Minibinder variants against the bacterial PTS mannose transporter subunit IIAB

Target, PTS mannose transporter subunit IIAB: MNLSENNIFLNLNVESRDELFDFLSSNAFKHNYVNDIKKTMEAFIDREKESSTGLIDGFAIPHAKDDAVITPTVFFAKLAKPIEWETFDESNVQYVFALFVPKNEAGTTHIMMISKLATALMEDDFKNEIKASTDINKIISLISKEMTREVLV

Starting binder: MEEIVLNMTEDELDRLLLMLVFLLDDESFRIVIFAIQRYREPELTDEEIERKYEYYVRRRDERRRRHR

Backbone model:
């Protein structure tokens, strides 16, 4: 996975989770990571209907698994202010790892991406560095390191 | 990732598995919990890991009912 500045959004102003999904889907389309904004947004929304992807400490890992996704992609968004989202610790969400997965890769790529990120969120150093940093290149480096780690097969 | 998983306390592992069972579908979570548990405790039988899988699925389902 090759992350760039196009994958990182700092100080993002959105008022709701749906507004966030629209922003992320539109940006994924702009960069040819997906071929349909509406289908991608609906995939995020439909996934949240099954159960919330809000986690702990202000983090969430929403994911869109759909035929509209061309290239597996991770976006990281640091929101300007926390938004309402059901979470394990009742915190609002401010730090979002949004995953885009082609439907035909759901059994491998999806598992790997989610597992790598969930494991990284168990590390206080990773969480603290992601929250504190305003340096896009450092954030890219932190995420890329976690996404290229070998996973348990 | 392997070192992180090996060095987790039981409480940390419980939290990770609970997050994963919510984030992954049942088939995917089954793959991951088997891989994690075999790596941490190679002597566990498939039956023992299967019981852990079922435990987390039940906890997820119970939590979903409370938050409907």
């Amino acid at each position: 996975m090759n992350l760039s500045e196009n994958n990182i959004f700092l100080n993002l102003n959105v008022e709701s989770r749906d507004e966030l999904f629209d922003f992320l889907s539109s940006n994924a389309f702009k960069h040819n990571y997906v071929n349909d904004i509406k289908k991608t947004m609906e995939a995020f929304i439909d996934r949240e209907k099954e159960s919330s992807t809000g986690l702990i400490d202000g983090f969430a890992i929403p994911h869109a698994k759909d035929d509209a996704v061309i290239t597996p992609t991770v976006f990281f968004a640091k929101l300007a202010k926390p938004i309402e989202w059901e979470t394990f610790d009742e915190s609002n969400v401010q730090y979002v790892f949004a995953l885009f997965v082609p439907k035909n890769e759901a059994g491998t790529t999806h598992i790997m991406m989610i597992s790598k990120l969930a494991t990284a969120l168990m590390e206080d150093d990773f969480k603290n560095e992601i929250k504190a940093s305003t340096d896009i290149n450092k954030i890219i480096s932190l995420i890329s390191k976690e996404m290229t780690r070998e996973v348990l097969v | 990732m392997e070192e992180i998983v090996l060095n987790m306390t039981e409480d940390e592992l419980d939290r990770l598995l609970l997050m994963l069972v919510f984030l992954l579908d049942d088939e995917s979570f089954r793959i991951v919990i088997f891989a994690i548990q075999r790596y941490r405790e190679p002597e566990l039988t498939d039956e023992e890991i299967e019981r852990k899988y079922e435990y987390y699925v039940r906890r997820r389902d119970e939590r979903r009912r409370r938050h409907r």

All structures and binding outcomes here are computed predictions, not measurements.

Upon I4→R, the complex is predicted to form far more readily. In the binder's first helix, I4 rests against target T119, whereas R4 reaches target E123 and R149 and forms a salt bridge with E146. The two acidic residues probably make the site welcoming to arginine despite the like charge of R149. This variant becomes the running best.

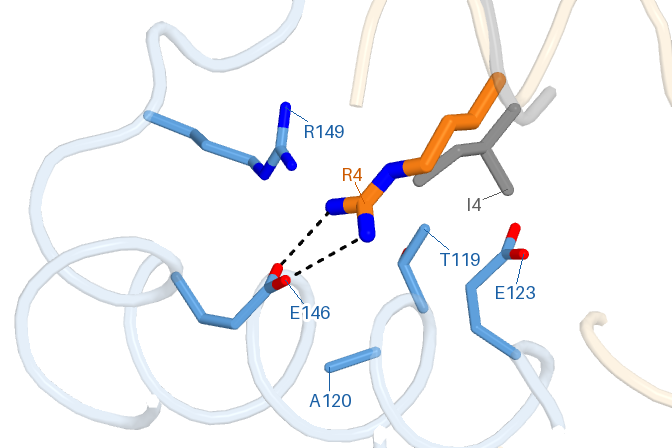
I4→R near target T119, E123, E146 and R149, with the old side chain gray, the new one orange and target residues blue. Only one of the repeated predictions is pictured each time, with dashes for its possible hydrogen bonds; the discussion ignores those that don't recur across predictions.

For R63→E, the prediction is essentially no change from the running best, which stays in place. Binder R63, in the fourth helix, lies against target F88 and hydrogen-bonds to its backbone. E63 makes no lasting contact, which suggests that those interactions contribute little.

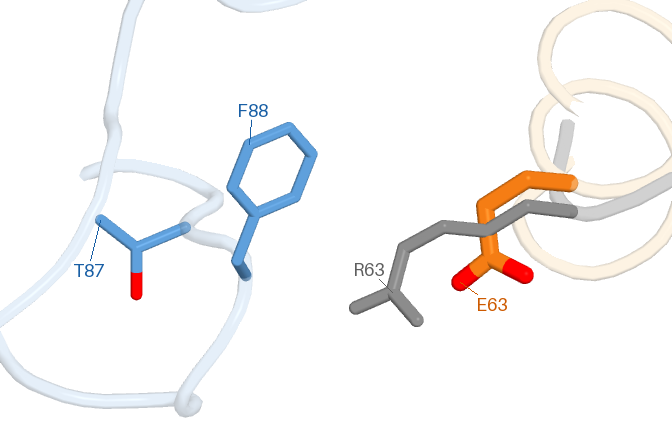
R63→E near target T87 and F88.

The modelled interaction between the target and the R4→T/A35→W variant suffers. Binder T4 touches target T119 and hydrogen-bonds to E123 but lacks the E146 salt bridge, while binder W35 adds target V151 to alanine's contact with L152. The lost charge pair is a plausible cause, though the two swaps cannot be separated.

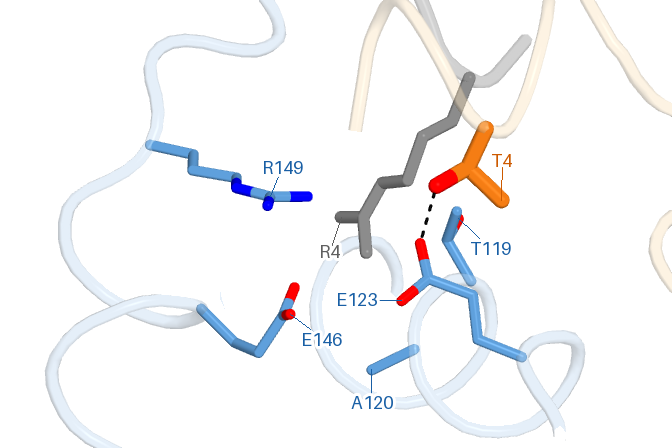
R4→T near target T119, E123, E146 and R149.

What L16→M does to predicted binding is reduce it sharply. Binder L16, in the second helix, sits against target A118 and M122, and methionine here keeps only M122. Branched leucine may fit this nonpolar patch more snugly than a flexible, unbranched chain.

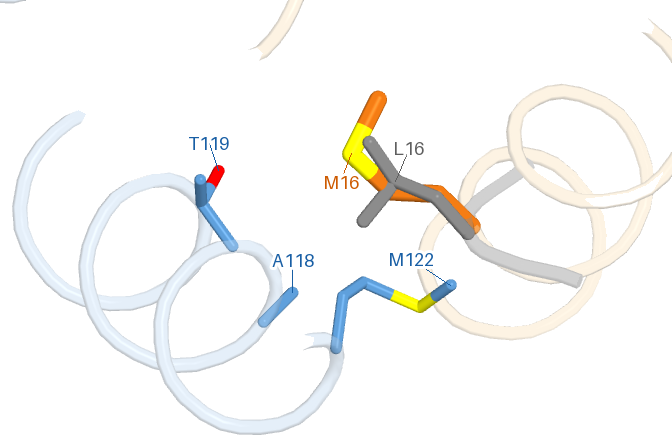
L16→M near target A118, T119 and M122.

In our computational screen, L20→W is predicted to weaken binding greatly. One turn further along the same helix, binder L20 contacts target A118, whereas W20 lies against target S115 instead. The indole ring is probably too bulky for the space that leucine occupies.

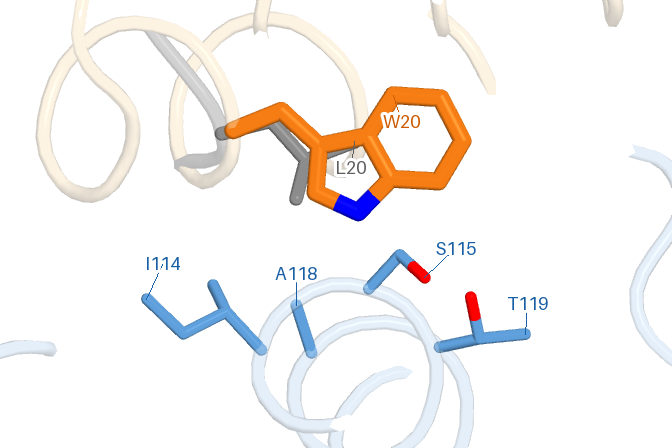
L20→W near target I114, S115 and A118.

Predicted binding after M1→L/R4→Q is far worse than that of the running best. Binder L1 keeps target T119 but exchanges S115 and L152 for V151. Binder Q4 still reaches target E146, with a neutral hydrogen bond replacing the salt bridge, and loses E123. This fits a preference for positive charge at position 4, although the swap at position 1 may share the blame.

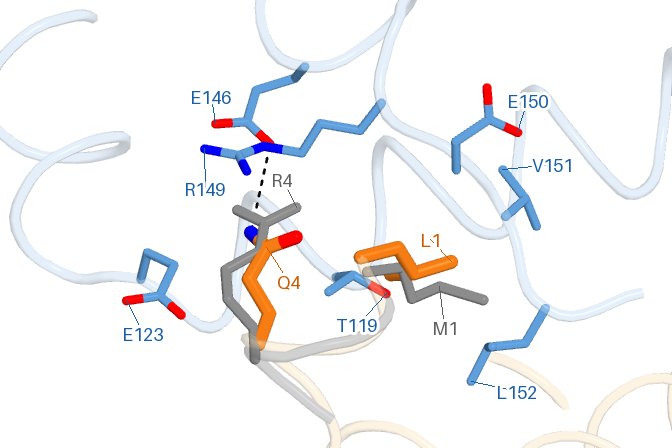
M1→L/R4→Q near target T119, E123, E146, R149, V151 and L152.

Upon L23→Y/R68→H, the complex is expected to form much less readily. Binder L23 nestles among target T53, L55, I61 and I114, with its backbone hydrogen-bonded to R47 and H63. Tyrosine keeps those neighbours and bonds to the T53 backbone, but loses the bond to H63. Binder position 68 has no stable contact either way, so a poor fit of the larger ring is the likelier cause.

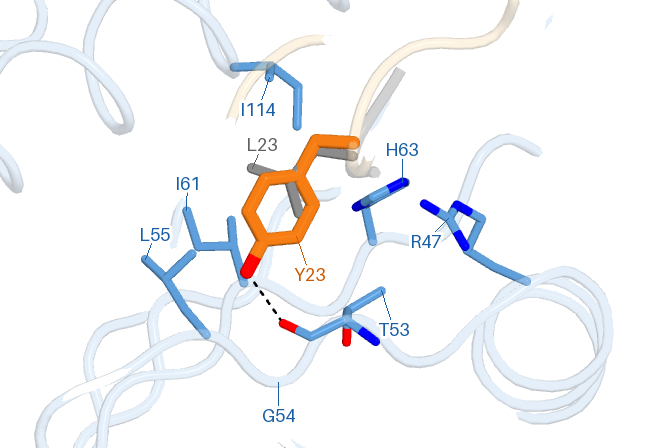
L23→Y among target R47, T53, L55, I61, H63 and I114.

For L16→Y, the computed result is about level with the running best, and leucine stays. Binder Y16 retains target A118 and M122 and adds hydrogen bonds to T119 and the S115 backbone. Meanwhile, binder L20 loses target A118 and binder I36 loses target L152, so gains and losses may cancel.

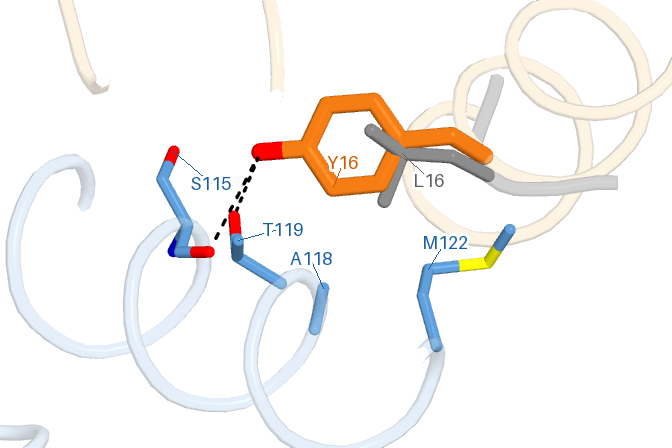
L16→Y near target S115, A118, T119 and M122.

The predicted interaction between the target and the R15→K/L23→R variant suffers badly. Binder R15 originally touches target M122, and binder L23 fills the pocket lined by target L55, I61 and I114. The variant cannot be placed reliably, so its contacts are unknown. Burying a charge in that largely nonpolar pocket could be costly, but this is only an inference from chemistry.

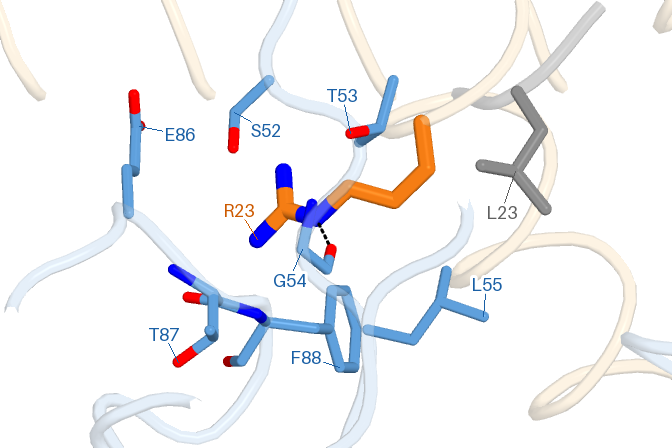
L23→R with target S52, T53, L55, E86 and F88.

What M8→Q/I36→V does to modelled binding is reduce it greatly. Binder M8, in the loop after the first helix, leans on target M122, which the polar Q8 only grazes. The shorter V36 in the binder's third helix gives up target L152. That contact also disappears harmlessly with R63→E and L16→Y, which points tentatively to position 8.

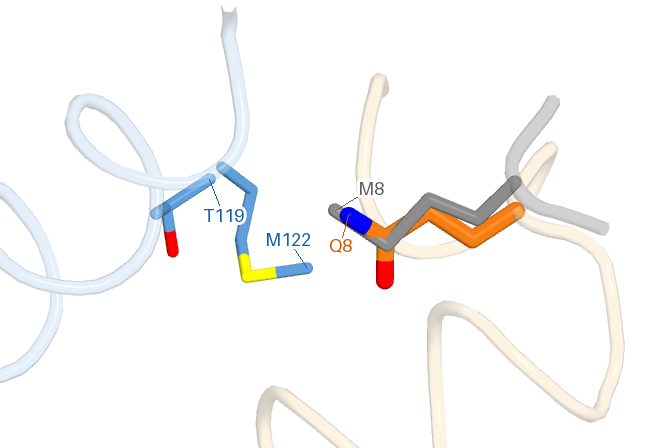
M8→Q near target T119 and M122.

In our screen, F22→Q is predicted to strengthen binding. Like phenylalanine, binder Q22 touches target F88 and bonds through its backbone to R47. It adds a hydrogen bond from its backbone to target S51 and another from its side chain to the S52 backbone, while binder L23 settles against target H63. An amide seems to suit this polar loop better than a phenyl ring. The swap joins I4→R in the running best.

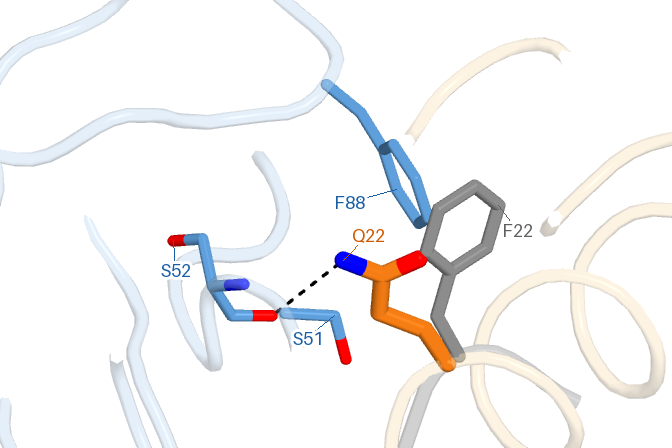
F22→Q near target S51, S52 and F88.

Computed binding after V21→I is on par with that of the running best. Neither side chain at binder position 21 holds a contact with the target, so the extra carbon presumably has nothing to engage. Valine stays.

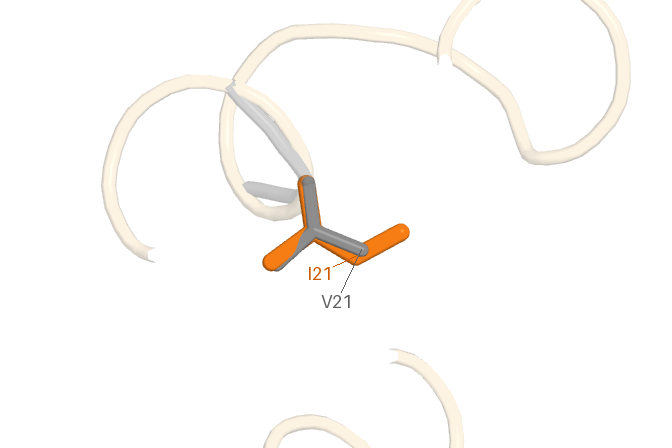
V21→I, with no target residue close enough to draw.

Upon M8→W, the complex is predicted to form about as readily, and the swap is not kept. Binder W8 preserves the contact with target M122 and adds T119. The position seems to tolerate a larger hydrophobic group without profiting from it.

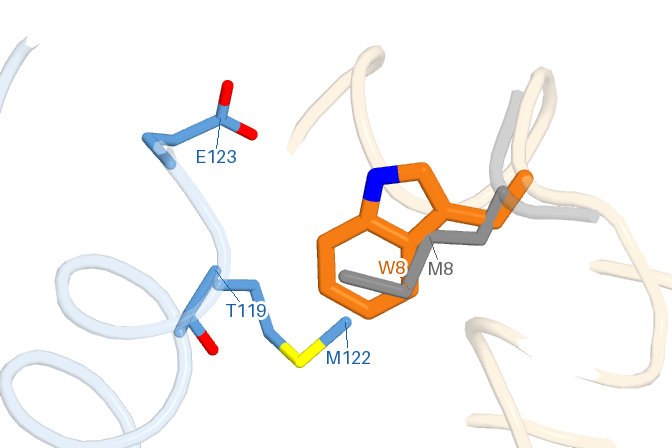
M8→W near target T119, M122 and E123.

For R4→I, the prediction is a regression from the running best. Restoring the binder's starting residue brings back the contact with target T119 but removes those with E123 and R149, along with the E146 salt bridge. As a single swap, it shows that arginine still matters with binder Q22 present.

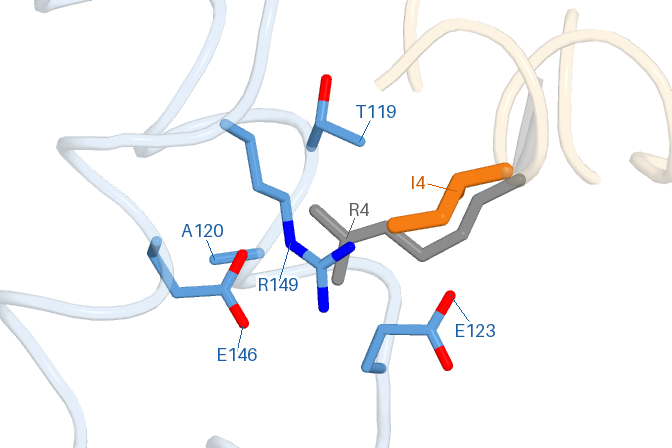
R4→I near target T119, E123, E146 and R149.

The modelled interaction between the target and the R4→Y/Q22→Y variant suffers heavily. Binder Y4 bonds to the backbone of target M122 and has no salt bridge to E146. Binder Y22 touches target S51 and F88 but lacks the hydrogen bonds to S51 and S52. Each swap removes polar contacts tied to an earlier gain, so both may contribute.

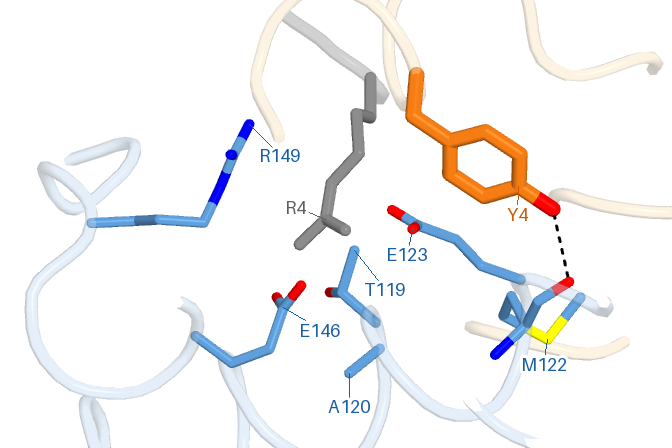
R4→Y near target M122, E123, E146 and R149.

What A35→G does to predicted binding is essentially nothing, so alanine stays. In the running best, binder A35 only brushes V153, the target's last residue, and glycine makes no persistent contact. The methyl group appears to add little at this edge of the interface.

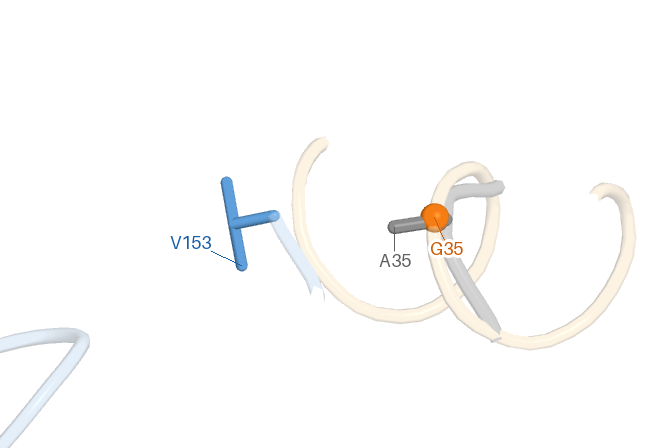
A35→G near target V153.

In our screen, E2→D/R15→M is predicted to strengthen binding. Binder E2 only skims the target, whereas D2 forms a backbone-to-backbone hydrogen bond with target E150. Binder M15 keeps target M122 and adds I56, a nonpolar pair that plausibly suits methionine better than arginine. Nearby, binder L18 and M19 gain target F88, and M19 also reaches target I56. Neither swap is tested alone, and both enter the running best.

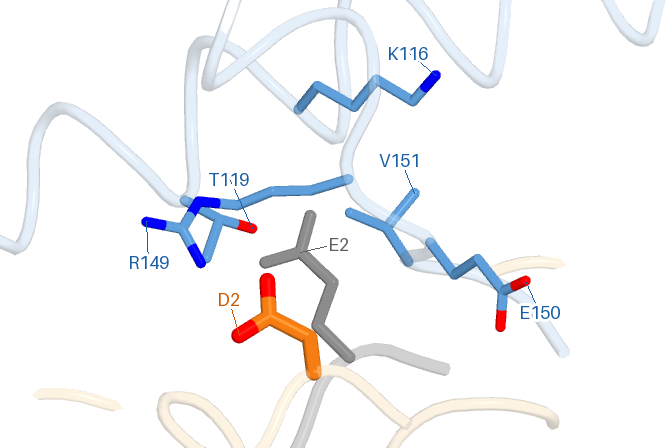
E2→D near target K116, T119, R149 and E150.

Expected binding after R4→P/L16→M is worse than that of the running best. Binder P4 touches target T119 and R149 but cannot form the E146 salt bridge. Binder M16 this time contacts target A118 as well as T119 and M122, so methionine does not always forfeit A118. Either swap could be responsible, and the contacts do not clearly explain why the drop is smaller than for L16→M alone.

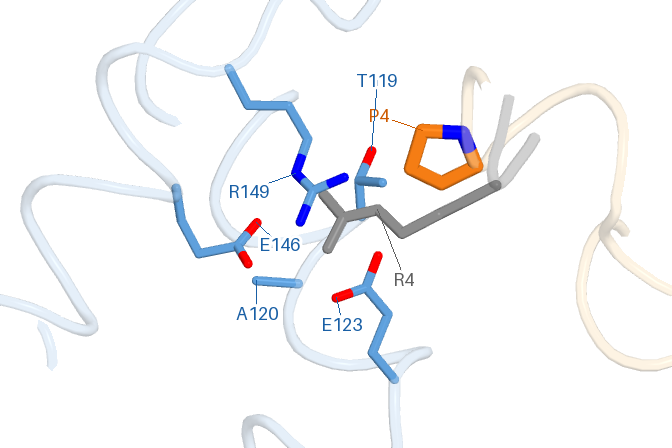
R4→P near target T119, E123, E146 and R149.

The best design overall is the E2→D/I4→R/R15→M/F22→Q variant, predicted to bind far better than the start and with a confidently modelled interface: MDERVLNMTEDELDMLLLMLVQLLDDESFRIVIFAIQRYREPELTDEEIERKYEYYVRRRDERRRRHR

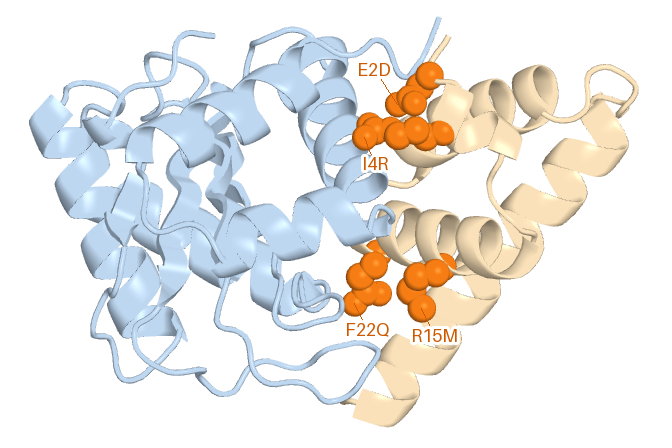
The final complex, with the target pale blue, the binder pale orange and the side chains that differ from the start as orange spheres.

Against this target, the predictions favor a largely hydrophobic second helix supported by specific polar contacts. Binder position 4 does best with arginine, which pairs with target E146, and position 22 with glutamine, which hydrogen-bonds to the target loop at S51 and S52. Leucine is favored at binder position 20, beside target A118, and probably at 23, in the pocket of target L55, I61 and I114. Binder position 16 takes leucine or tyrosine and position 8 methionine or tryptophan, all against target M122. Binder D2 and M15 are favored as a pair.

The predictions argue against giving up binder R4, and against methionine at 16 or tryptophan at 20. Less directly, since the evidence comes from double swaps, they disfavor glutamine at 8 and a bulky or charged residue at 23. The single swaps tried at binder positions 21, 35 and 63 make little predicted difference.